# An antibody Fv against an HMA domain, side chain by side chain

The target, from an HMA domain-containing protein: MKKVMKIEGMSCGHCQARVEKALSEINGVTAKVNLGKKEAVIEYSSDIKDDVFVNAVTEAGYEVVSIAEKKGLFGR

The starting Fv: VH: QVQLVQSGAEVKKPGASVKVSCKAFGYIYKYFVFHWVRQAPGQGLEWVGWIIFYSGYTNYAQKFQGRVTMTRDTSISTAYMELSRLRSDDTAVYYCARLSNGPSSPSIWGQGTMVTVSS VL: DIQMTQSPSSVSASVGDRVTIACRASESIYDFLNWYQQRPGKAPQLLIYAATSLYSGVPSRFSGSGSGTDFTLTINSLQPEDFATYYCQQYYGNPWTFGGGTKLEIK

Predicted structure:
């Protein structure tokens, strides 16, 4: 299962690692940040509410703009 | 473009509770975060906590744990902060705000609500 | 808690002066720092985000510098409207914390 989160406030390489860490601390979750697109791609293996991802990134000090299913490749 | 409008000033006695409202006018997106910040007369700014509008998830400063409750009503785009067991040092202006936490995030502040705690 | 220390607590200056205000964090906050201006009786207004980035609509005479633990707000060529109180604020760790403020007064 994959989601794309749009994030504001990622200004440096430390930001990538900080967002990835915040998300991967959730059990069964991995994340990859693309600073240029202002996105995190979130992979997860169990039914997890979007709020769990949003809360983690918000607590890390970033603004979540949106979260949606990844379209076109694996949108399920 | 979003405006935050707060409820009017309150005068309370020690031991009472106060509930301040913050209504958003204009579009707020799903993950909009309402922060609450207070300022005692002649003093600096103090962060109280935040609530994520859609989910109702909250994060409070340790100092306020057990006395503050933040809630929201999504149908009227309104956030609330309730502070209980008031004491004189809770006298402050209470702001709701969208605090910027990134390069182009909007910064939006309500007008403030004066809460006076006196016997 | 991450403690934010501002200095000086107040400064007197004249229109046209250059003023610097310092902010020190008790631990590294990288660039997770905002600067606010507060005029008497008004809500704070954002000047600088991410330590160095000028917020939209803020005059270019304001600038921010620093990273890690040591940060500076600089105001070049003070204007009458700049006499206000200035706060730094970190958002690296919970709770989010403000510096104690620096009051900029007309000499």
């Amino acid at each position: 299962m994959k989601k794309v989160m749009k994030i504001e406030g990622m200004s440096c390489g430390h930001c990538q690692a900080r967002v990835e860490k915040a998300l991967s601390e959730i059990n069964g979750v991995t994340a990859k940040v693309n600073l240029g697109k202002k996105e995190a791609v979130i992979e997860y293996s169990s039914d997890i509410k979007d709020d769990v991802f949003v809360n983690a990134v918000t607590e890390a000090g970033y603004e979540v703009v949106s979260i949606a299913e990844k379209k076109g490749l694996f949108g399920r | 473009q979003v405006q935050l409008v707060q409820s009017g000033a309150e005068v309370k006695k020690p031991g009472a509770s106060v509930k301040v409202s913050c209504k958003a006018f204009g579009y707020i997106y799903k993950y909009f975060v309402f922060h609450w910040v207070r300022q005692a007369p002649g003093q600096g700014l103090e962060w109280v906590g935040w609530i994520i509008f859609y989910s109702g998830y909250t994060n409070y400063a340790q100092k306020f744990q057990g006395r503050v409750t933040m809630t929201r009503d999504t149908s009227i785009s309104t956030a609330y902060m309730e502070l209980s067991r008031l004491r004189s040092d809770d006298t402050a202006v209470y702001y709701c705000a969208r605090l910027s936490n990134g390069p182009s995030s909007p910064s939006i502040w309500g007008q403030g609500t004066m809460v006076t705690v006196s016997s | 808690d991450i403690q934010m220390t501002q200095s000086p607590s107040s400064v007197s200056a004249s229109v046209g002066d250059r003023v610097t205000i310092a902010c020190r964090a008790s631990e590294s906050i990288y660039d997770f720092l905002n600067w606010y201006q507060q005029r008497p009786g008004k809500a704070p207004q954002l000047l600088i985000y991410a330590a160095t980035s000028l917020y939209s609509g803020v005059p270019s005479r304001f600038s921010g510098s620093g990273s890690g633990t040591d940060f500076t707000l600089t105001i070049n060529s003070l204007q009458p409207e700049d006499f206000a109180t200035y706060y730094c604020q970190q958002y690296y760790g919970n709770p989010w914390t403000f510096g104690g403020g620096t009051k900029l007064e007309i000499k």

The site takes in a target helix carrying His14 and Arg18, a second carrying Asp51, Val54, Asn55, Thr58 and Glu59, and the strand from Glu63 to Ile67. The Gly61–Tyr62 loop and the stretch from Glu8 to Cys12 complete it. The heavy chain covers the second helix and the strand, while the light chain faces the first helix.

Binder residues are always marked heavy or light and are numbered sequentially along each chain; unmarked residues are the target's. All structures and binding effects here are computed, not measured.

## The hydrophobic patch and Arg18

Phenylalanine in place of heavy Tyr31: a worse binder, by prediction. This CDR-H1 tyrosine lies against Val54, Val64, Ser66 and Ile67, a largely hydrophobic patch where helix meets strand. Phenylalanine keeps all of these and adds Val65, so the contacts do not explain the loss. The hydroxyl seems to matter, though it has no evident hydrogen-bond partner on the target.

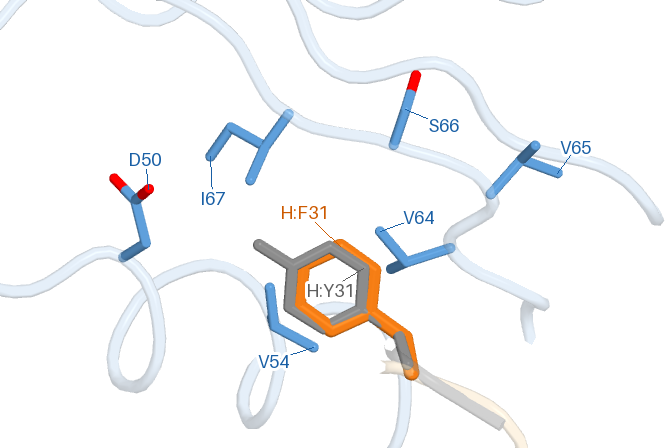
Phenylalanine (orange) in place of heavy Tyr31 (gray), with target residues including Val54, Val64, Ser66 and Ile67 in blue. Only one of the repeated predictions is pictured each time, with dashes for its possible hydrogen bonds; only those that persist from model to model count as bonds in the text.

With phenylalanine in place of light Tyr92, predicted affinity is about unchanged. The tyrosine, in CDR-L3, rests against Arg18 and hydrogen-bonds to it through both side chain and backbone. Phenylalanine gives up only the side-chain bond, which suggests that this bond is worth little. The starting Fv remains the best design so far.

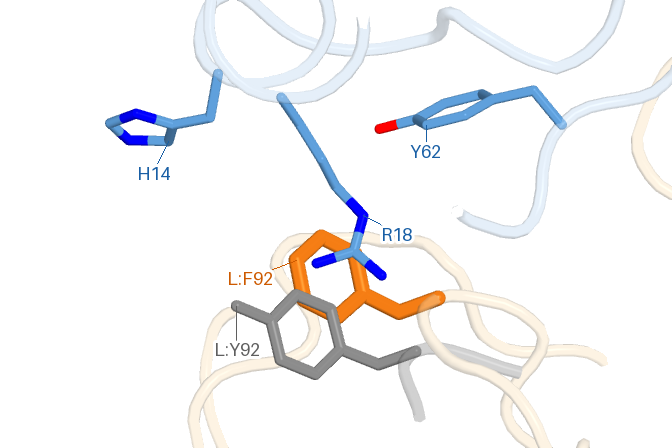
Phenylalanine in place of light Tyr92, with target His14, Arg18 and Tyr62.

Combining the two, phenylalanine in place of both heavy Tyr31 and light Tyr92, probably leaves the Fv binding less tightly, according to the model. This variant cannot be placed reliably on the target, so its contacts cannot be read. The result is consistent with the cost of the heavy-chain mutation alone.

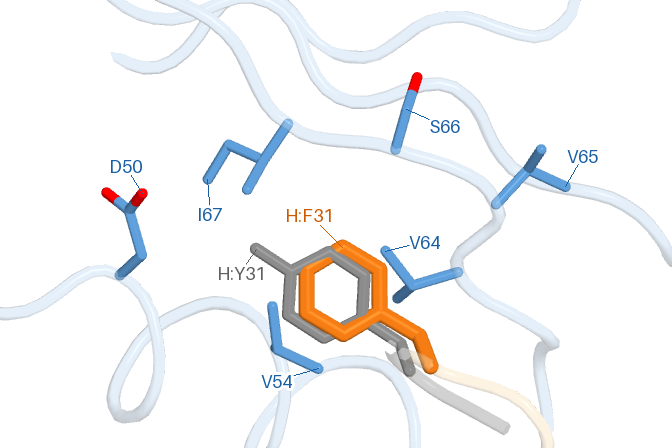
Phenylalanine in place of heavy Tyr31, with target Asp50, Val54 and Val64 through Ile67.

From what the model says, tyrosine in place of light Phe32, together with phenylalanine in place of light Tyr92, likely has little effect on binding. Light Phe32, in CDR-L1, sits against Cys15 and Tyr62. The tyrosine contacts His14, Arg18 and Tyr62 and hydrogen-bonds to the last, while light Trp96 comes against Gly61. Light Phe92 again lacks the side-chain bond to Arg18. The new contacts bring no clear benefit, and neither mutation is kept.

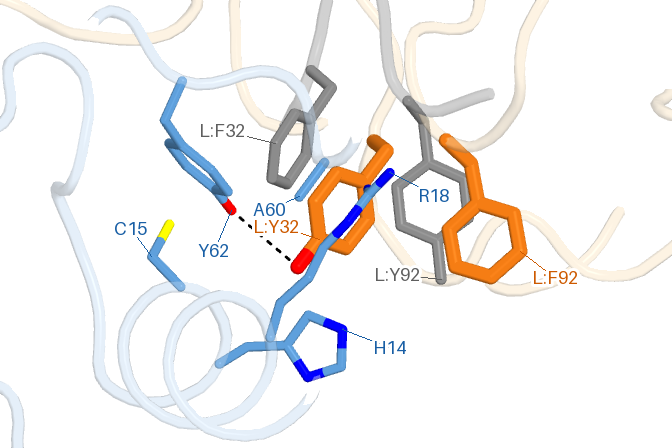
Tyrosine in place of light Phe32 and phenylalanine in place of light Tyr92, with target His14, Cys15, Arg18 and Tyr62.

## The acidic helix and Glu63

Threonine in place of heavy Ser55 is predicted to render the Fv more potent at binding the target. The serine, in CDR-H2, leans on Asp51. Threonine does the same and adds a hydrogen bond to Asn55, although heavy Tyr57 loses its packing against Glu59. A β-branched side chain has fewer comfortable conformations, so it may hold the hydroxyl toward its partner. This variant becomes the best design so far.

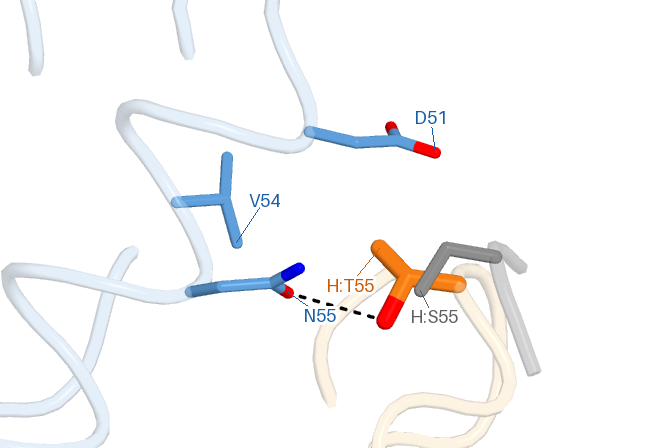
Threonine in place of heavy Ser55, with target Asp51, Val54 and Asn55.

Tyrosine in place of both heavy Thr55 and heavy Arg98: a far worse binder in the calculation. Heavy Tyr55 reaches Asp51 and Val54 but forfeits the bond to Asn55. In CDR-H3, heavy Tyr98 trades a salt bridge with Glu63 for a hydrogen bond and packing. Heavy Tyr29 stops packing against Glu63, and heavy Pro103 leaves Gly9 and Ser11. New contacts from heavy Tyr31 to Val65 and heavy Ser104 to Glu8 do not compensate. The rings may be too bulky here, but the blame cannot be divided between them. Both are dropped.

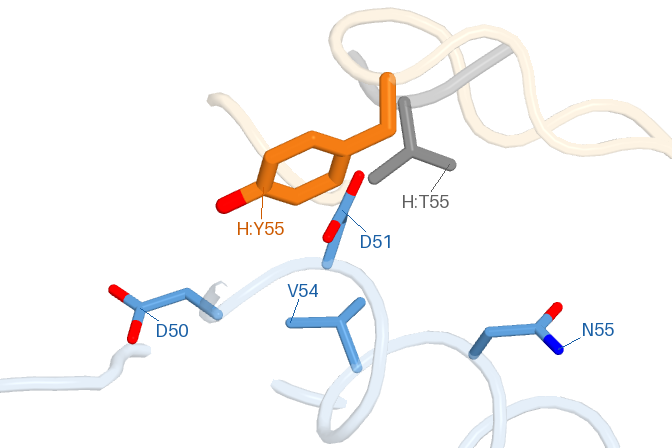
Tyrosine in place of heavy Thr55, with target Asp50, Asp51, Val54 and Asn55.

With aspartate in place of heavy Ser105, computed affinity is reduced. This CDR-H3 serine hydrogen-bonds to Glu63, whereas aspartate sets one carboxylate beside another. Exchanging a donor for a repelling charge is the likely cause. Heavy Pro103 also leaves Gly9, and light Tyr92 loses its side-chain bond to Arg18 as light Phe32 moves against that residue. The serine stays.

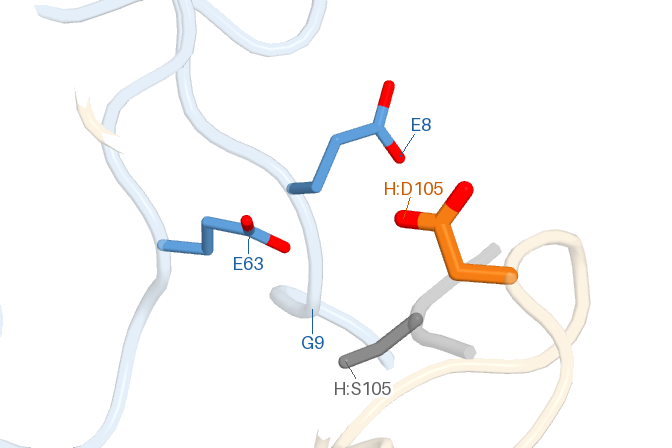
Aspartate in place of heavy Ser105, with target Glu8, Gly9 and Glu63.

Lysine in place of heavy Tyr29, with arginine in place of heavy Tyr57, is expected to leave the Fv binding less tightly. Heavy Tyr29, in CDR-H1, lies against Glu63 and hydrogen-bonds to it, but the lysine only grazes it. In CDR-H2, heavy Arg57 keeps the contact with Asn55 and turns a hydrogen bond to Glu59 into a salt bridge. Heavy Pro103 loses Gly9 and Ser11. Positive charge near these glutamates is apparently not enough, perhaps because flexible side chains fit less snugly than the rings. Both tyrosines are retained.

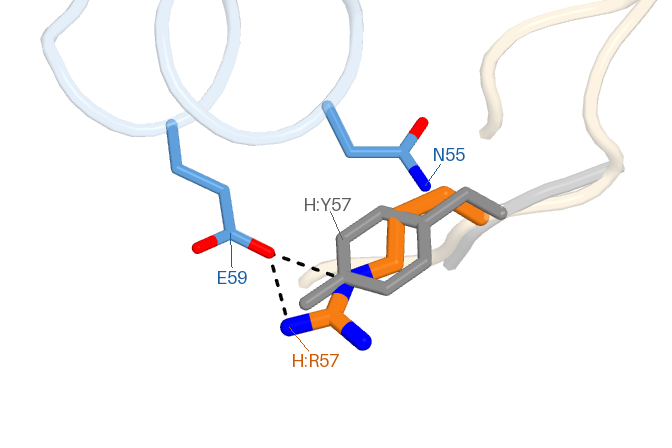
Arginine in place of heavy Tyr57, with target Asn55 and Glu59.

## The surfaces under CDR-H1 and CDR-L1

From what the model says, leucine in place of heavy Tyr31, with tryptophan in place of light Phe32, likely diminishes binding greatly. In the best design so far, heavy Tyr31 covers Val54, Val64 and Ile67, and light Phe32 meets Cys12 and Tyr62. The variant yields no trustworthy binding geometry. Leucine might underfill its patch or tryptophan crowd its own, but neither idea can be checked, and the pair is set aside.

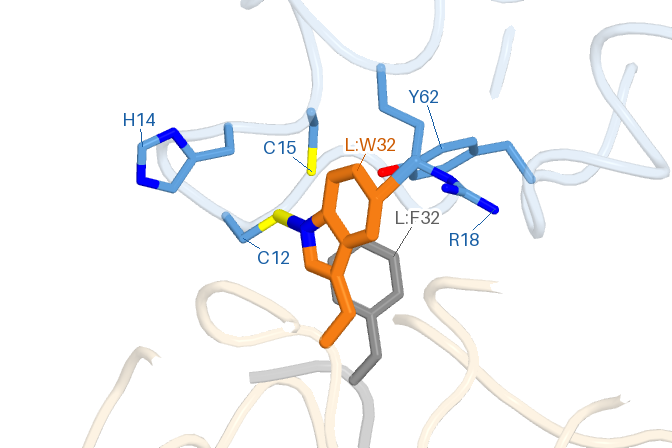
Tryptophan in place of light Phe32, with target Cys12, His14, Cys15, Arg18 and Tyr62.

Threonine in place of heavy Tyr31 renders the Fv a far less potent binder in the prediction. The contacts with Val54, Val64 and Ile67 all go, and the threonine meets Thr58 instead. As a lone mutation this is strong evidence for the position: a short polar side chain presumably cannot span the patch as a ring does. The tyrosine stays.

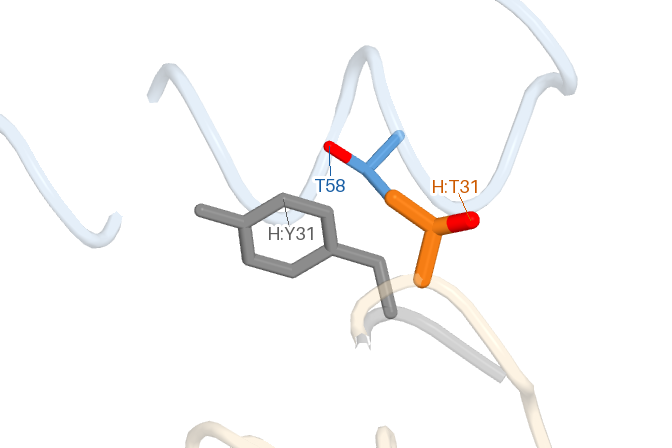
Threonine in place of heavy Tyr31, with target Thr58 and the earlier binder superposed on the new pose.

Phenylalanine in place of heavy Tyr31 and glycine in place of light Tyr30: a worse binder, as modelled. Phenylalanine again covers the hydrophobic patch, along with Val65 and Ser66. Light Tyr30, in CDR-L1, rests on His14, whereas glycine makes no lasting contact. Heavy Ser104 gains a bond to Glu8, but heavy Pro103 leaves Ser11 and light Asn94 loses its bond to the Glu59 backbone. Since heavy Phe31 is unfavorable alone, the glycine's own cost is unknown. Neither is carried forward.

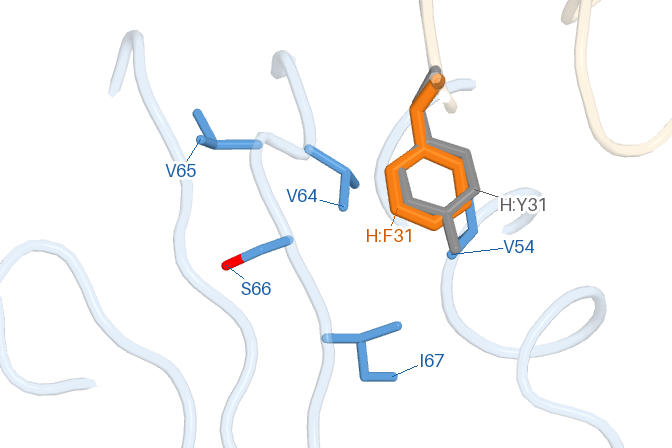
Phenylalanine in place of heavy Tyr31, with target Val54, Val64, Val65, Ser66 and Ile67.

## Around the Gly61–Tyr62 loop

With serine in place of heavy Trp50 and histidine in place of heavy Asn101, predicted affinity is reduced. The CDR-H2 tryptophan lies across Thr58 and Glu59, and serine keeps no hold on either. The CDR-H3 asparagine fits against Gly61 and Tyr62 and hydrogen-bonds to the Gly61 backbone; histidine merely brushes these residues and Gly9. Heavy Pro103 loses its packing and light Tyr92 its side-chain bond to Arg18, while heavy Ser104 gains a bond to Glu8. Either mutation could account for the decline, and both are discarded.

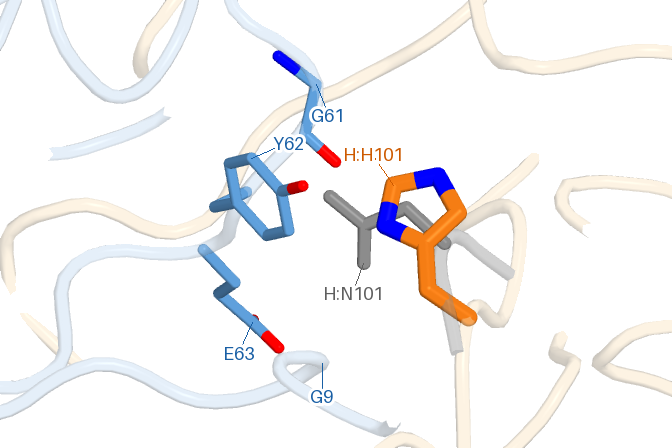
Histidine in place of heavy Asn101, with target Gly9, Gly61, Tyr62 and Glu63.

Arginine in place of light Phe32, with glycine in place of light Tyr91, probably leaves the Fv binding more tightly, by the model's account. Arginine gives up Cys12, stays against Tyr62, and hydrogen-bonds to the backbones of Gly9 and Gly61. Its long reach and guanidinium donors suit exposed loop carbonyls. Light residue 91, in CDR-L3, only skims Gly61 before and after, so removing its ring may serve to make room, though no variant tests either mutation alone.

Around them, light Tyr92 exchanges its side-chain bond to Arg18 for one to His14, light Trp96 meets Gly61, and heavy Pro103 leaves Gly9 and Ser11. Those proline contacts therefore look dispensable. Both mutations join heavy Thr55 in the best design so far.

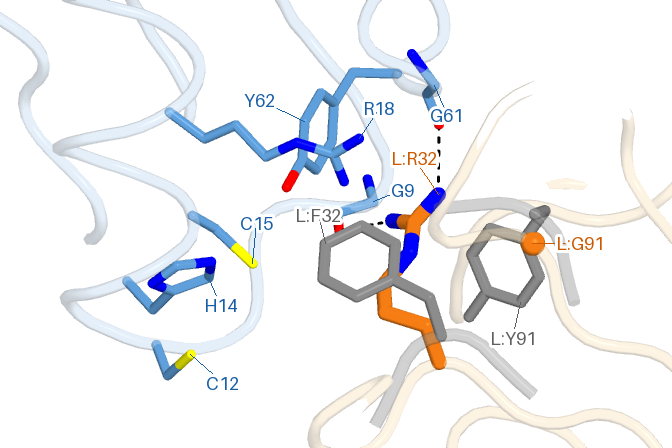
Arginine in place of light Phe32 and glycine in place of light Tyr91, with target Gly9, Cys12, Arg18, Gly61 and Tyr62.

From what the model says, histidine in place of both heavy Arg98 and light Asn94 likely enhances binding. Heavy His98 makes a hydrogen bond to Glu63 where arginine makes a salt bridge. In CDR-L3, light His94 preserves the asparagine's bond to the Glu59 backbone and adds packing against that residue.

That packing may help, but the contacts explain the gain poorly. Heavy Tyr57 loses its bond to Glu59, heavy Tyr31 leaves Ser66, light Trp96 leaves Gly61, and light Arg32 now sits near the similarly charged Arg18. Credit belongs to the pair, which is carried into the best design so far.

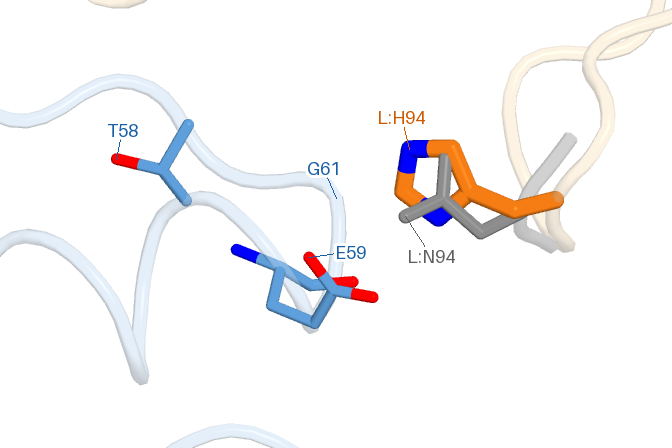
Histidine in place of light Asn94, with target Thr58, Glu59 and Gly61.

## The charged flanks at Glu8 and Arg18

Threonine in place of heavy Ser104 renders the Fv neither clearly more nor less potent in predicted binding. Both side chains hydrogen-bond from CDR-H3 to Glu8. The serine's packing against Glu8 passes to heavy Pro103, and heavy Tyr29 loses Val65. The extra methyl appears to offer nothing here, so the serine is kept.

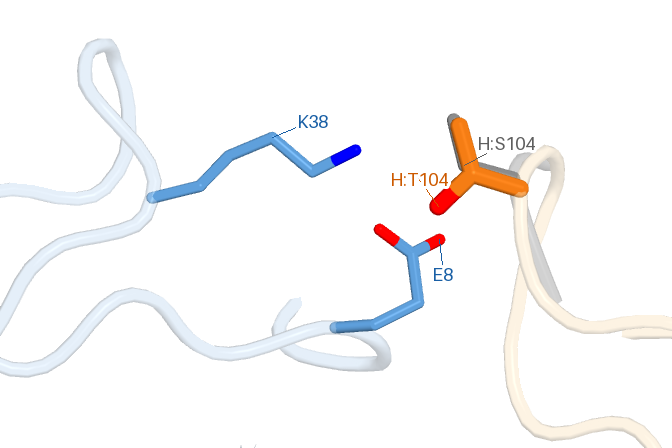
Threonine in place of heavy Ser104, with target Glu8 and Lys38.

Serine in place of light Gly91 and glutamate in place of light Tyr92: no appreciable change in computed binding. The serine lacks even the glycine's glancing contact with Gly61. Glutamate keeps the hydrogen bond to His14 and the backbone bond to Arg18, replacing the ring's packing with a salt bridge to Arg18. Light Arg32 is no longer close to Arg18, and swaps its bond to the Gly9 backbone for one to Tyr62. Gains and losses plausibly cancel, and the variant is not adopted.

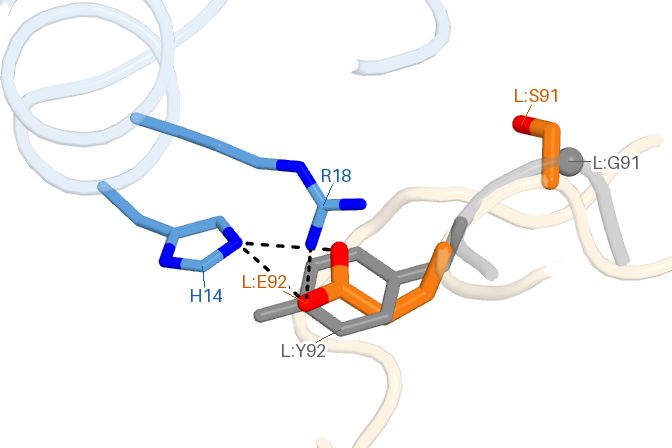
Glutamate in place of light Tyr92 and serine in place of light Gly91, with target His14 and Arg18.

## The whole interface

The best design overall: VH: QVQLVQSGAEVKKPGASVKVSCKAFGYIYKYFVFHWVRQAPGQGLEWVGWIIFYTGYTNYAQKFQGRVTMTRDTSISTAYMELSRLRSDDTAVYYCAHLSNGPSSPSIWGQGTMVTVSS VL: DIQMTQSPSSVSASVGDRVTIACRASESIYDRLNWYQQRPGKAPQLLIYAATSLYSGVPSRFSGSGSGTDFTLTINSLQPEDFATYYCQQGYGHPWTFGGGTKLEIK

It differs from the start by heavy Thr55 and heavy His98, plus light Arg32, light Gly91 and light His94. It is predicted to be a far better binder than the starting Fv, and its interface is modelled with confidence.

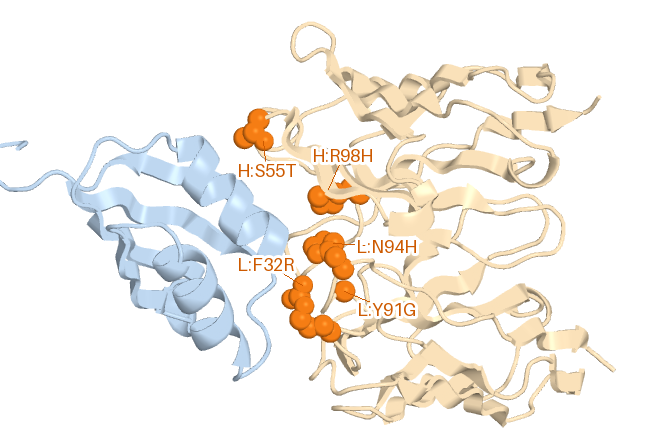
The final complex, with the target pale blue, the binder pale orange, and side chains that differ from the start as orange spheres.

The predictions most clearly favor tyrosine at heavy 31, over Val54, Val64 and Ile67; even phenylalanine falls short. Along the acidic helix they favor threonine at heavy 55, bonding to Asn55. Paired mutations suggest, less firmly, keeping the rings of heavy Tyr29, heavy Trp50 and heavy Tyr57, and the amide of heavy Asn101.

At the target's glutamates, the favored design uses modest hydrogen-bond donors: heavy Ser105 and heavy His98 for Glu63, and a small hydroxyl side chain at heavy 104 for Glu8. The evidence for heavy His98 is shared with light His94, which lies against Glu59. For the Gly9 and Gly61 backbones, the predictions favor light Arg32 accompanied by light Gly91. Light 92 is more permissive, with tyrosine, phenylalanine and glutamate all preserving its backbone bond to Arg18.

The predictions argue against a small side chain at heavy 31, a carboxylate at heavy 105 beside Glu63, tyrosines at heavy 55 and heavy 98 together, and trading both heavy Tyr29 and heavy Tyr57 for flexible cations simply because the surface opposite is acidic.